Interviewer: The target is a peptidase S8 pro-domain-containing protein from Bursaphelenchus.

Target sequence: MADQVTLKLKEADDNKAKEVAELYGFEVKGESFMESHYFLHYSNPSLTVEQKQTQLEQLNSDPFVHWAKSTSPKSV

Starting nanobody, numbered sequentially: QVQLQESGGGLVQAGGSLRLSCAASEHTIIKQNTGWFRQAPGKEREFVAAILRTGDSTYYADSVKGRFTISRDNAKRTQYLQMSSLKPEDTAVYYCAAVDPGYSIVDKDFISYWGQGTQVTVSS

Here is the predicted structure of the unmutated complex.
Amino acid sequence: MADQVTLKLKEADDNKAKEVAELYGFEVKGESFMESHYFLHYSNPSLTVEQKQTQLEQLNSDPFVHWAKSTSPKSV
Amino acid sequence: QVQLQESGGGLVQAGGSLRLSCAASEHTIIKQNTGWFRQAPGKEREFVAAILRTGDSTYYADSVKGRFTISRDNAKRTQYLQMSSLKPEDTAVYYCAAVDPGYSIVDKDFISYWGQGTQVTVSS
Repeated sequence: MADQVTLKLKEADDNKAKEVAELYGFEVKGESFMESHYFLHYSNPSLTVEQKQTQLEQLNSDPFVHWAKSTSPKSV
Repeated sequence: QVQLQESGGGLVQAGGSLRLSCAASEHTIIKQNTGWFRQAPGKEREFVAAILRTGDSTYYADSVKGRFTISRDNAKRTQYLQMSSLKPEDTAVYYCAAVDPGYSIVDKDFISYWGQGTQVTVSS
């Protein structure tokens, strides 16, 4: 399971990105790379695959989140 | 092994206010996201409010937004839920909750430590 997630918020808000990430168990990495888009990592390396999937689904259900998708570090 | 102890529950009339407290047994609680859940009879335990480990960021379920305020006093290792404009549908057992770093605070299945619960009953 990839440890990186790409987040798009419904509106650009760097502080909201950090809050939403922390709320669901993620950490924002770096700056917004495009308006309303952020790279996140799972903050806890010990999560199971099932737990990672559950946290991603919860993040996607947040009212401020347009979408969030797991991304592979090798998919550049 | 964090121990959490709620207090401040009771019976209150609709429109009234109540303040819940949750004391933690260990200092490490101040480095954790913490919050409150509640469970009404016949319902699943549901998220109410969270305060992030930074101490300033708070998040609320839509059903309580604007009426409830979560806060934390790190020196006392205590978090509070100030409940105002209480409604009969707020009647529930309220649980203090904390998660180990990197777990979601909004999902009951990810909670690392639960309190014993305190009953809040709102009469109409």

The effects on binding discussed here may be plausible, but they and the structures are computed, not measured.

What happens with G102Y and D107S together, both in the binder's CDR3?

Designer: The pair is predicted to weaken binding, so the starting design remains the incumbent. G102 lies lightly against the target's G25, S43, N44, L47 and Q55, while D107 hydrogen-bonds to its Q58. The mutant has no reliable modelled pose. A tyrosine may crowd the space that glycine occupies, but I cannot separate that from the effect of shortening D107.

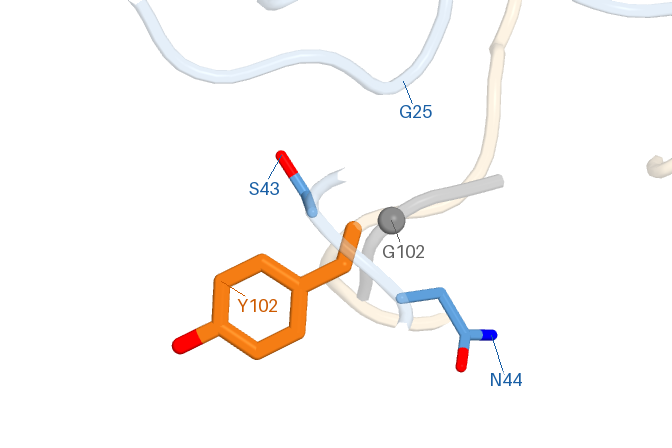
G102Y near the target's G25, S43 and N44, with the old side chain gray, the new one orange and target residues blue. Throughout, dashed lines are the polar contacts of just the one model drawn; the description keeps to bonds found in a majority of the models.

Interviewer: What about D56G, in CDR2?

Designer: It is predicted to strengthen binding and becomes the incumbent. Neither residue keeps a steady contact with the target, but the binder's nearby T54 gains a backbone hydrogen bond to the target's E22. Glycine may let the loop settle differently, and removing a negative charge could help a loop that faces glutamates.

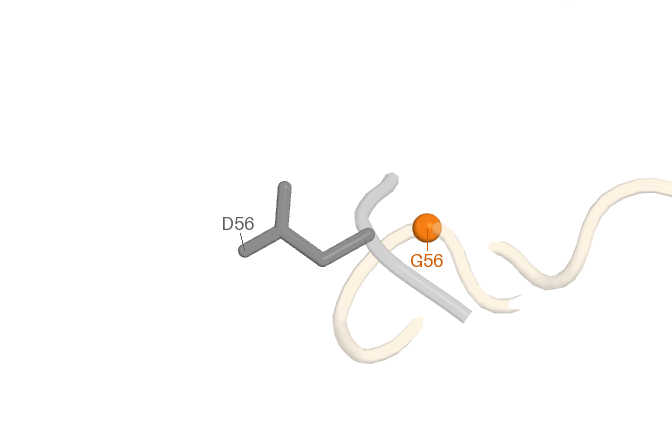
D56G, with no target residue close enough to be drawn.

Interviewer: And L52M in CDR2, combined with V106I in CDR3?

Designer: Predicted binding weakens sharply. In the incumbent, L52 rests against the target's helix at E19, E22 and L23, and V106 against its L23 and Y24. The mutant cannot be placed with confidence. Both replacements are hydrophobic, so shape is the likelier problem, though either could be responsible.

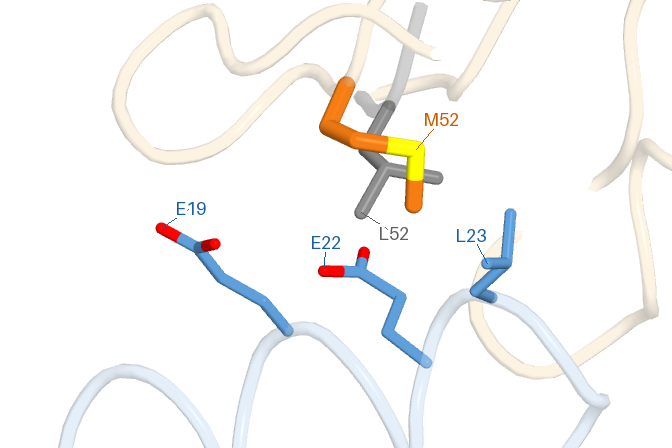
L52M beside the target's E19, E22 and L23.

Interviewer: How does N33S fare in CDR1?

Designer: This one is predicted to weaken binding. N33 sits against the target's E22, whereas serine hydrogen-bonds to it, and the binder's R53 adds a backbone hydrogen bond to the same glutamate. Those gains do not explain the result, unless the lost packing matters more.

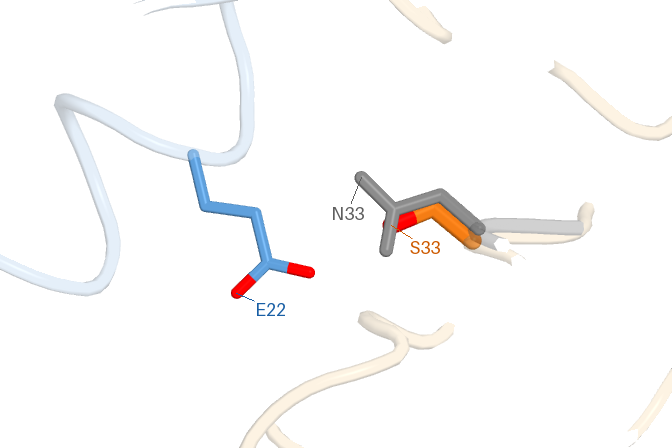
N33S beside the target's E22.

Interviewer: What does P101K do in CDR3?

Designer: The lysine is predicted to strengthen binding, and it joins D56G in the incumbent. Proline only grazes the target's N44, while K101 makes a backbone hydrogen bond to it, although the binder's Y103 loses its own bond to N44. Replacing proline frees a backbone NH and relaxes the loop. A positive charge may also suit the target's nearby E27.

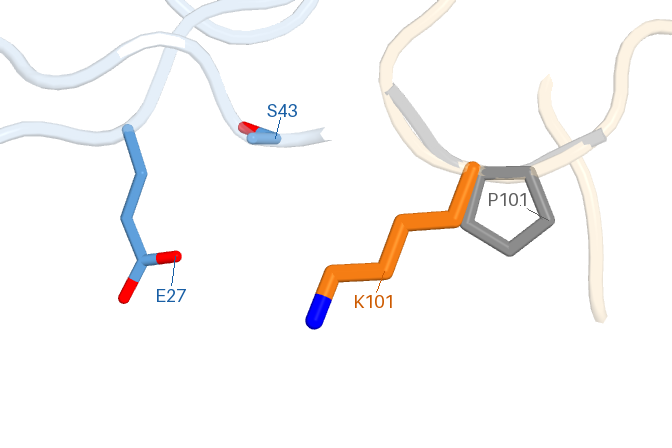
P101K near the target's E27 and S43.

Interviewer: And Y103F, in the same loop?

Designer: Removing the hydroxyl is predicted to weaken binding. Both rings lie against the target's N44 and L47, so the contacts offer no clear explanation. The hydroxyl may suit this partly polar surface even without a steady hydrogen bond.

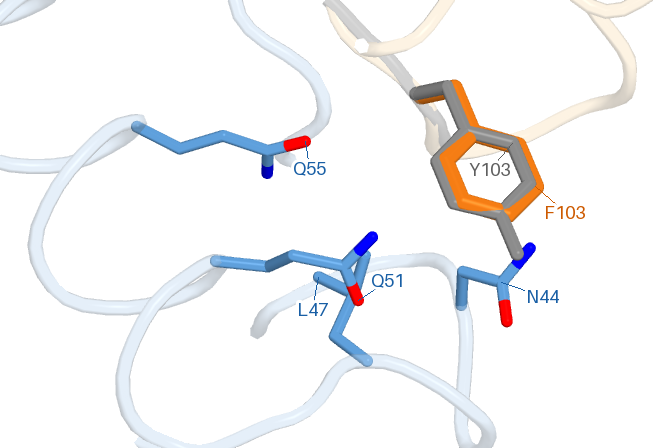
Y103F among the target's N44, L47, Q51 and Q55.

Interviewer: What comes of G102L?

Designer: It is predicted to weaken binding greatly. Glycine's light contact with the target around G25, S43 and N44 gives way to a complex with no dependable pose. This mutation stands alone, so position 102 itself is sensitive, perhaps because there is little room for a side chain.

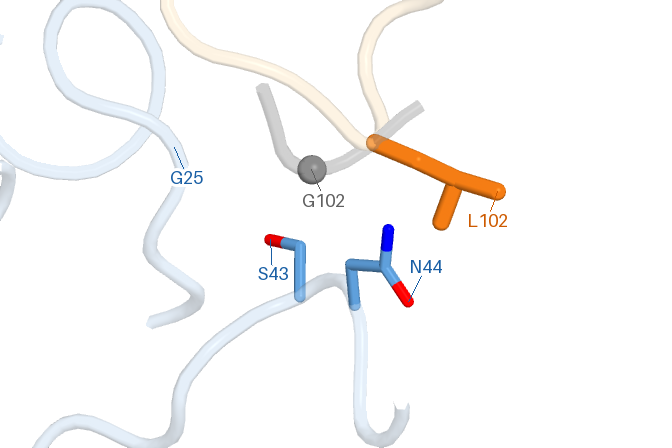
G102L near the target's G25, S43 and N44.

Interviewer: What about F110L, further along CDR3?

Designer: The prediction is for much weaker binding. F110 covers Q51, T54 and Q55 on a target helix. Leucine keeps Q51 and Q55 but no longer reaches the target's T54, and the binder's I105 stops packing against the target's L23. The broad ring may both cover this surface and brace the loop.

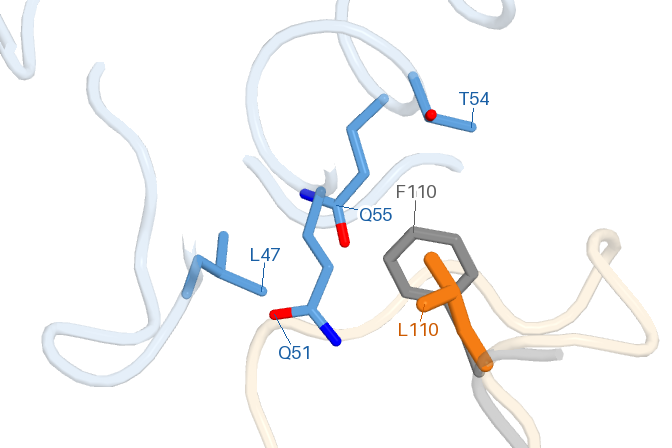
F110L beside the target's L47, Q51, T54 and Q55.

Interviewer: How do L52I and Y103V do together?

Designer: They are predicted to weaken binding severely. L52's contacts with the target's E19, E22 and L23, and Y103's with its N44 and L47, give way to an uncertain pose. Both new residues branch close to the backbone, and valine has far less reach than tyrosine, but neither can be singled out.

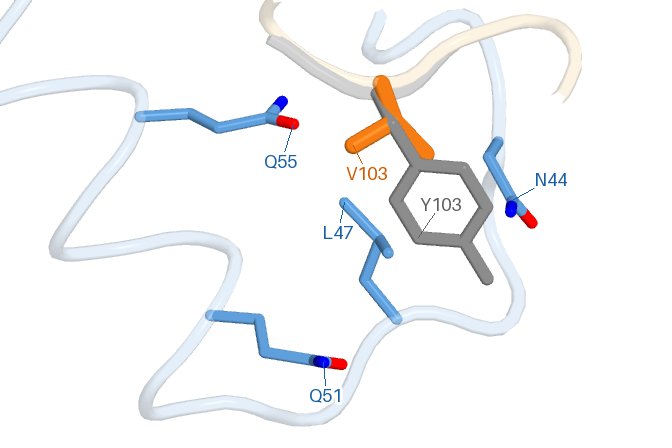
Y103V among the target's N44, L47, Q51 and Q55.

Interviewer: What happens with G102A?

Designer: The added methyl group is predicted to weaken binding greatly. Alanine touches the target's S43, and the binder's Y103 regains its hydrogen bond to N44. However, the binder's N33 loses its bond to the backbone of the target's E22, while K101 and S104 lose their backbone bonds to the target's N44 and Q55. I infer that the loop needs glycine's small size or backbone freedom to seat properly.

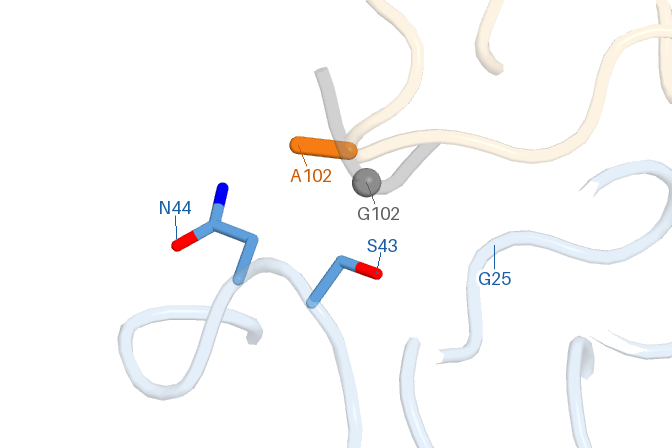
G102A near the target's G25, S43 and N44.

Interviewer: And S57N in CDR2 with G102S?

Designer: Again, binding is predicted to weaken sharply. The incumbent's S57 touches and hydrogen-bonds to the target's E19, and G102 skims the target around S43, but the mutant has no trustworthy pose. That fits the other replacements of G102, though S57N may contribute.

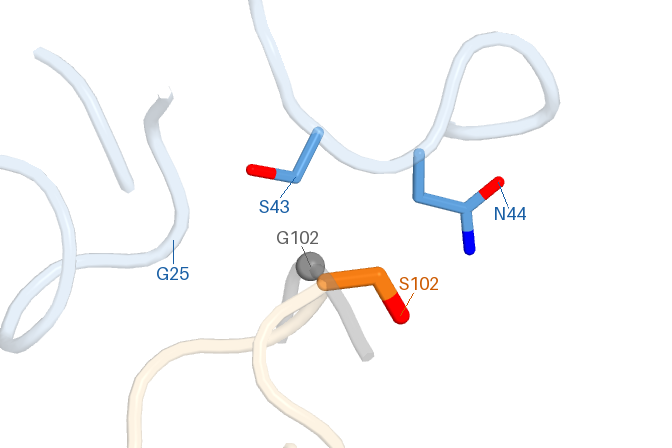
G102S near the target's G25, S43 and N44.

Interviewer: What does L52R do?

Designer: Arginine is predicted to weaken binding by a wide margin. Leucine's fit against the target's E19, E22 and L23 is replaced by no convincing arrangement. A positive charge seems a natural partner for those glutamates, but the long side chain may not fit so close to the helix.

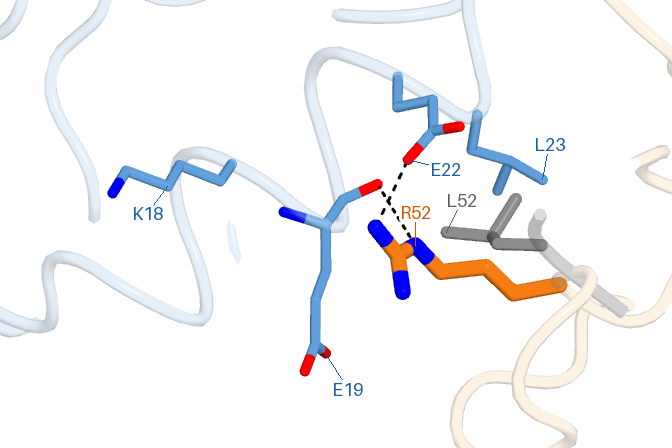
L52R beside the target's K18, E19, E22 and L23.

Interviewer: And D107G?

Designer: Predicted binding is essentially unchanged, and the incumbent stays. The aspartate's hydrogen bond to the target's Q58 dwindles to a passing contact, while the binder's Y59 gains a bond to the target's E19. Either the Q58 bond contributes little or the new one offsets it.

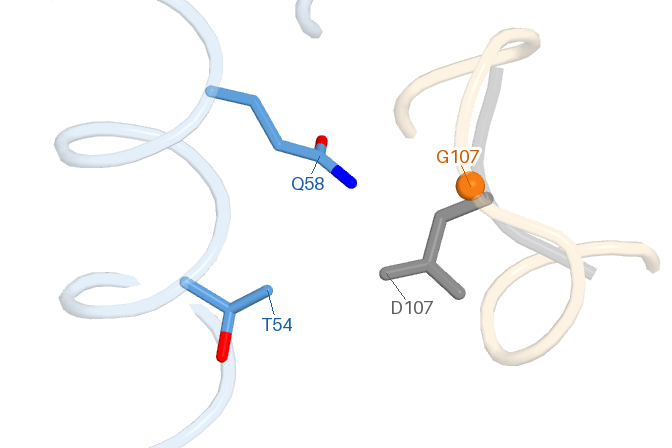
D107G near the target's T54 and Q58.

Interviewer: How about L52H?

Designer: Histidine is predicted to strengthen binding, so it is carried forward with D56G and P101K. It keeps leucine's contacts with the target's E19, E22 and L23 and adds a hydrogen bond to E22. A compact, polar ring plausibly suits a site that mixes hydrophobic and acidic groups.

Its neighbours adjust too. The binder's N33 shifts its packing from E22 to L23, and its T54 and S57 gain hydrogen bonds to the target's E19 and K16, respectively. Meanwhile, the binder's Y59 leaves L23, and K101 loses its backbone bond to N44.

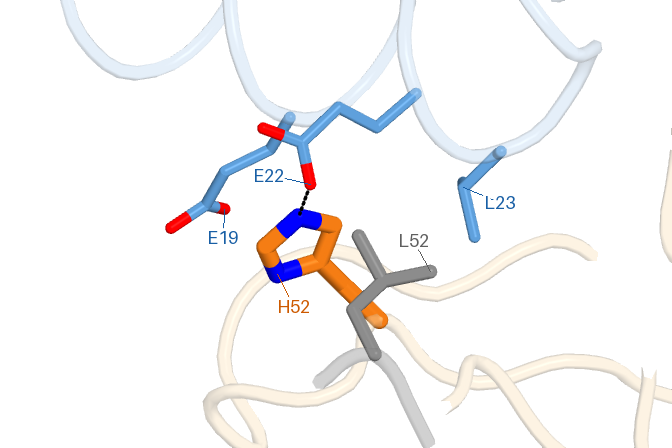
L52H beside the target's E19, E22 and L23.

Interviewer: What about S57Y together with S104T?

Designer: The combination is predicted to strengthen binding, and both enter the incumbent. S57 hydrogen-bonds to the target's K16 and E19. Tyrosine gives up those bonds but spreads across K16, E19, V20, L23, D62 and F64, with a hydrogen bond to D62. The binder's A50 also comes against L23.

T104 does what serine does, touching the target's Y24 and Q55 and hydrogen-bonding to Q55 and Q58. The tyrosine's wider coverage is the more obvious explanation, but neither mutation appears alone.

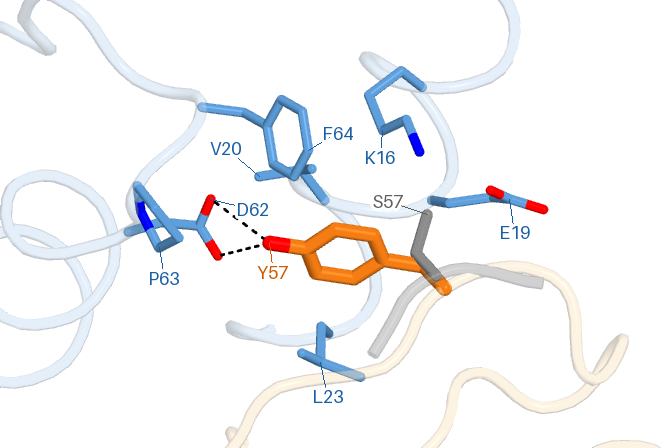
S57Y among the target's K16, E19, V20, L23, D62, P63 and F64.

Interviewer: And the binder's T54R, in CDR2, with I105Y in CDR3?

Designer: Much weaker binding is predicted. Arginine trades threonine's hydrogen bond to the target's E19 for a salt bridge with E22. Y105, like isoleucine, lies against the target's L23 and bonds to it backbone to backbone. The binder's T104 gains packing against Q58, but A50 loses L23 and D107 loses its Q58 bond. The larger residues may unsettle the fit, though the contacts do not show which is responsible.

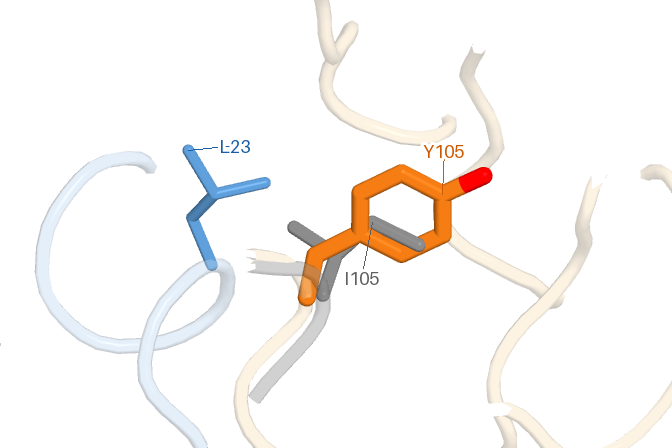
I105Y beside the target's L23.

Interviewer: What happens with H52L in this background?

Designer: Returning to leucine is predicted to weaken binding. It touches the target's L23 as well as E19 and E22, but cannot make histidine's hydrogen bond to E22. The binder's Y59 regains L23, and K101 and Y103 regain contacts with N44. Against that, N33 loses its bond to the E22 backbone, and both N33 and A50 leave L23. Histidine seems to help organize this whole patch.

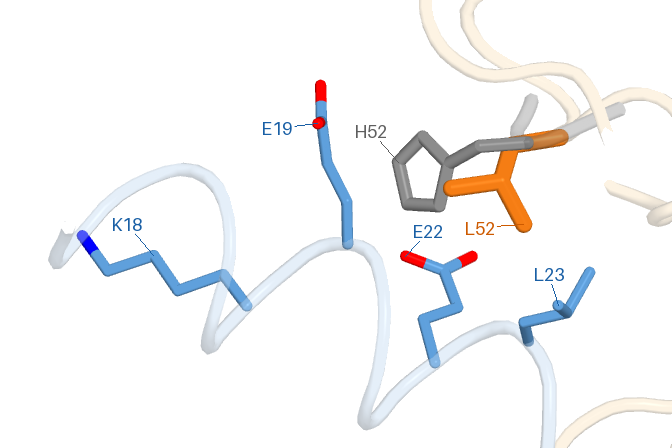
H52L beside the target's K18, E19, E22 and L23.

Interviewer: And N33L?

Designer: That mutation, too, is predicted to weaken binding. Leucine keeps the contact with the target's L23 but has no amide to hydrogen-bond to the backbone of E22. The binder's Y59 gains L23, while A50 loses it and Y57 stops packing against D62. Since serine also does worse, asparagine probably offers a useful combination of reach and polarity.

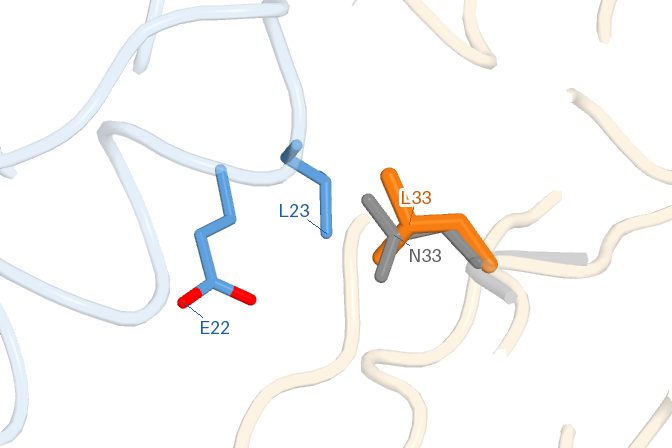
N33L beside the target's E22 and L23.

Interviewer: How does F110L fare in the present incumbent?

Designer: It is predicted to weaken binding greatly here as well. Leucine loses the ring's contacts with the target's Q51, T54 and Q55 and meets L47 instead. The binder's Y103 gains packing against N44, but K101 leaves S43 and D107 loses its bond to Q58. The same outcome in both backgrounds suggests that the ring's breadth matters.

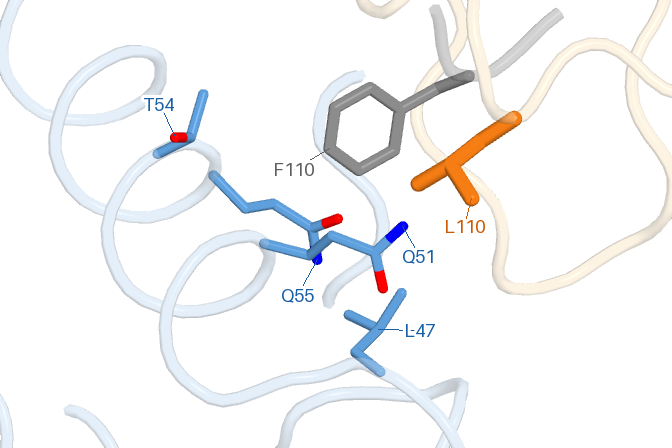
F110L beside the target's L47, Q51, T54 and Q55.

Interviewer: Which design is best overall?

Designer: The incumbent carrying L52H, D56G, S57Y, P101K and S104T. It has a confidently modelled interface and is predicted to bind far more strongly than the starting design.

Its sequence: QVQLQESGGGLVQAGGSLRLSCAASEHTIIKQNTGWFRQAPGKEREFVAAIHRTGGYTYYADSVKGRFTISRDNAKRTQYLQMSSLKPEDTAVYYCAAVDKGYTIVDKDFISYWGQGTQVTVSS

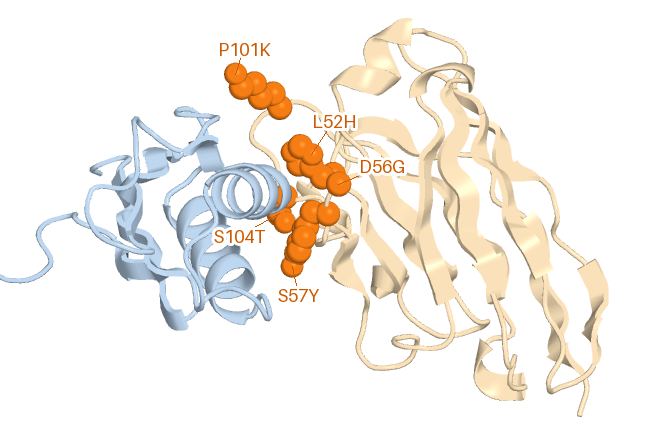
The whole final complex, with the target pale blue, the binder pale orange and side chains that differ from the start as orange spheres.

Interviewer: So what does this target want from a binder?

Designer: Along the target helix carrying E19, E22 and L23, the predictions favor close packing combined with well-placed polar groups. The binder's H52 hydrogen-bonds to E22, N33 to that residue's backbone, and T54 to E19, while R53 forms a salt bridge with E22. A50 and I105 lie against L23, with I105 also bonding to its backbone. They favor glycine over aspartate at binder position 56 and, at least alongside T104, a tyrosine at 57 that reaches the target's V20, D62 and F64.

In CDR3, they favor lysine over proline at 101, which in the final model forms a salt bridge with the target's E27. They also favor glycine at 102, tyrosine at 103 against the target's N44 and L47, and phenylalanine at 110 across its Q51, T54 and Q55. A small hydroxyl-bearing residue at 104 links to Q55 and Q58, whereas D107 appears dispensable in the background where it alone changes.

The predictions argue against adding a side chain at 102, shrinking F110, removing Y103's hydroxyl, replacing N33 with serine or leucine, or putting arginine at 52. Although this surface offers glutamates, a complementary charge seems to help only where the side chain also fits.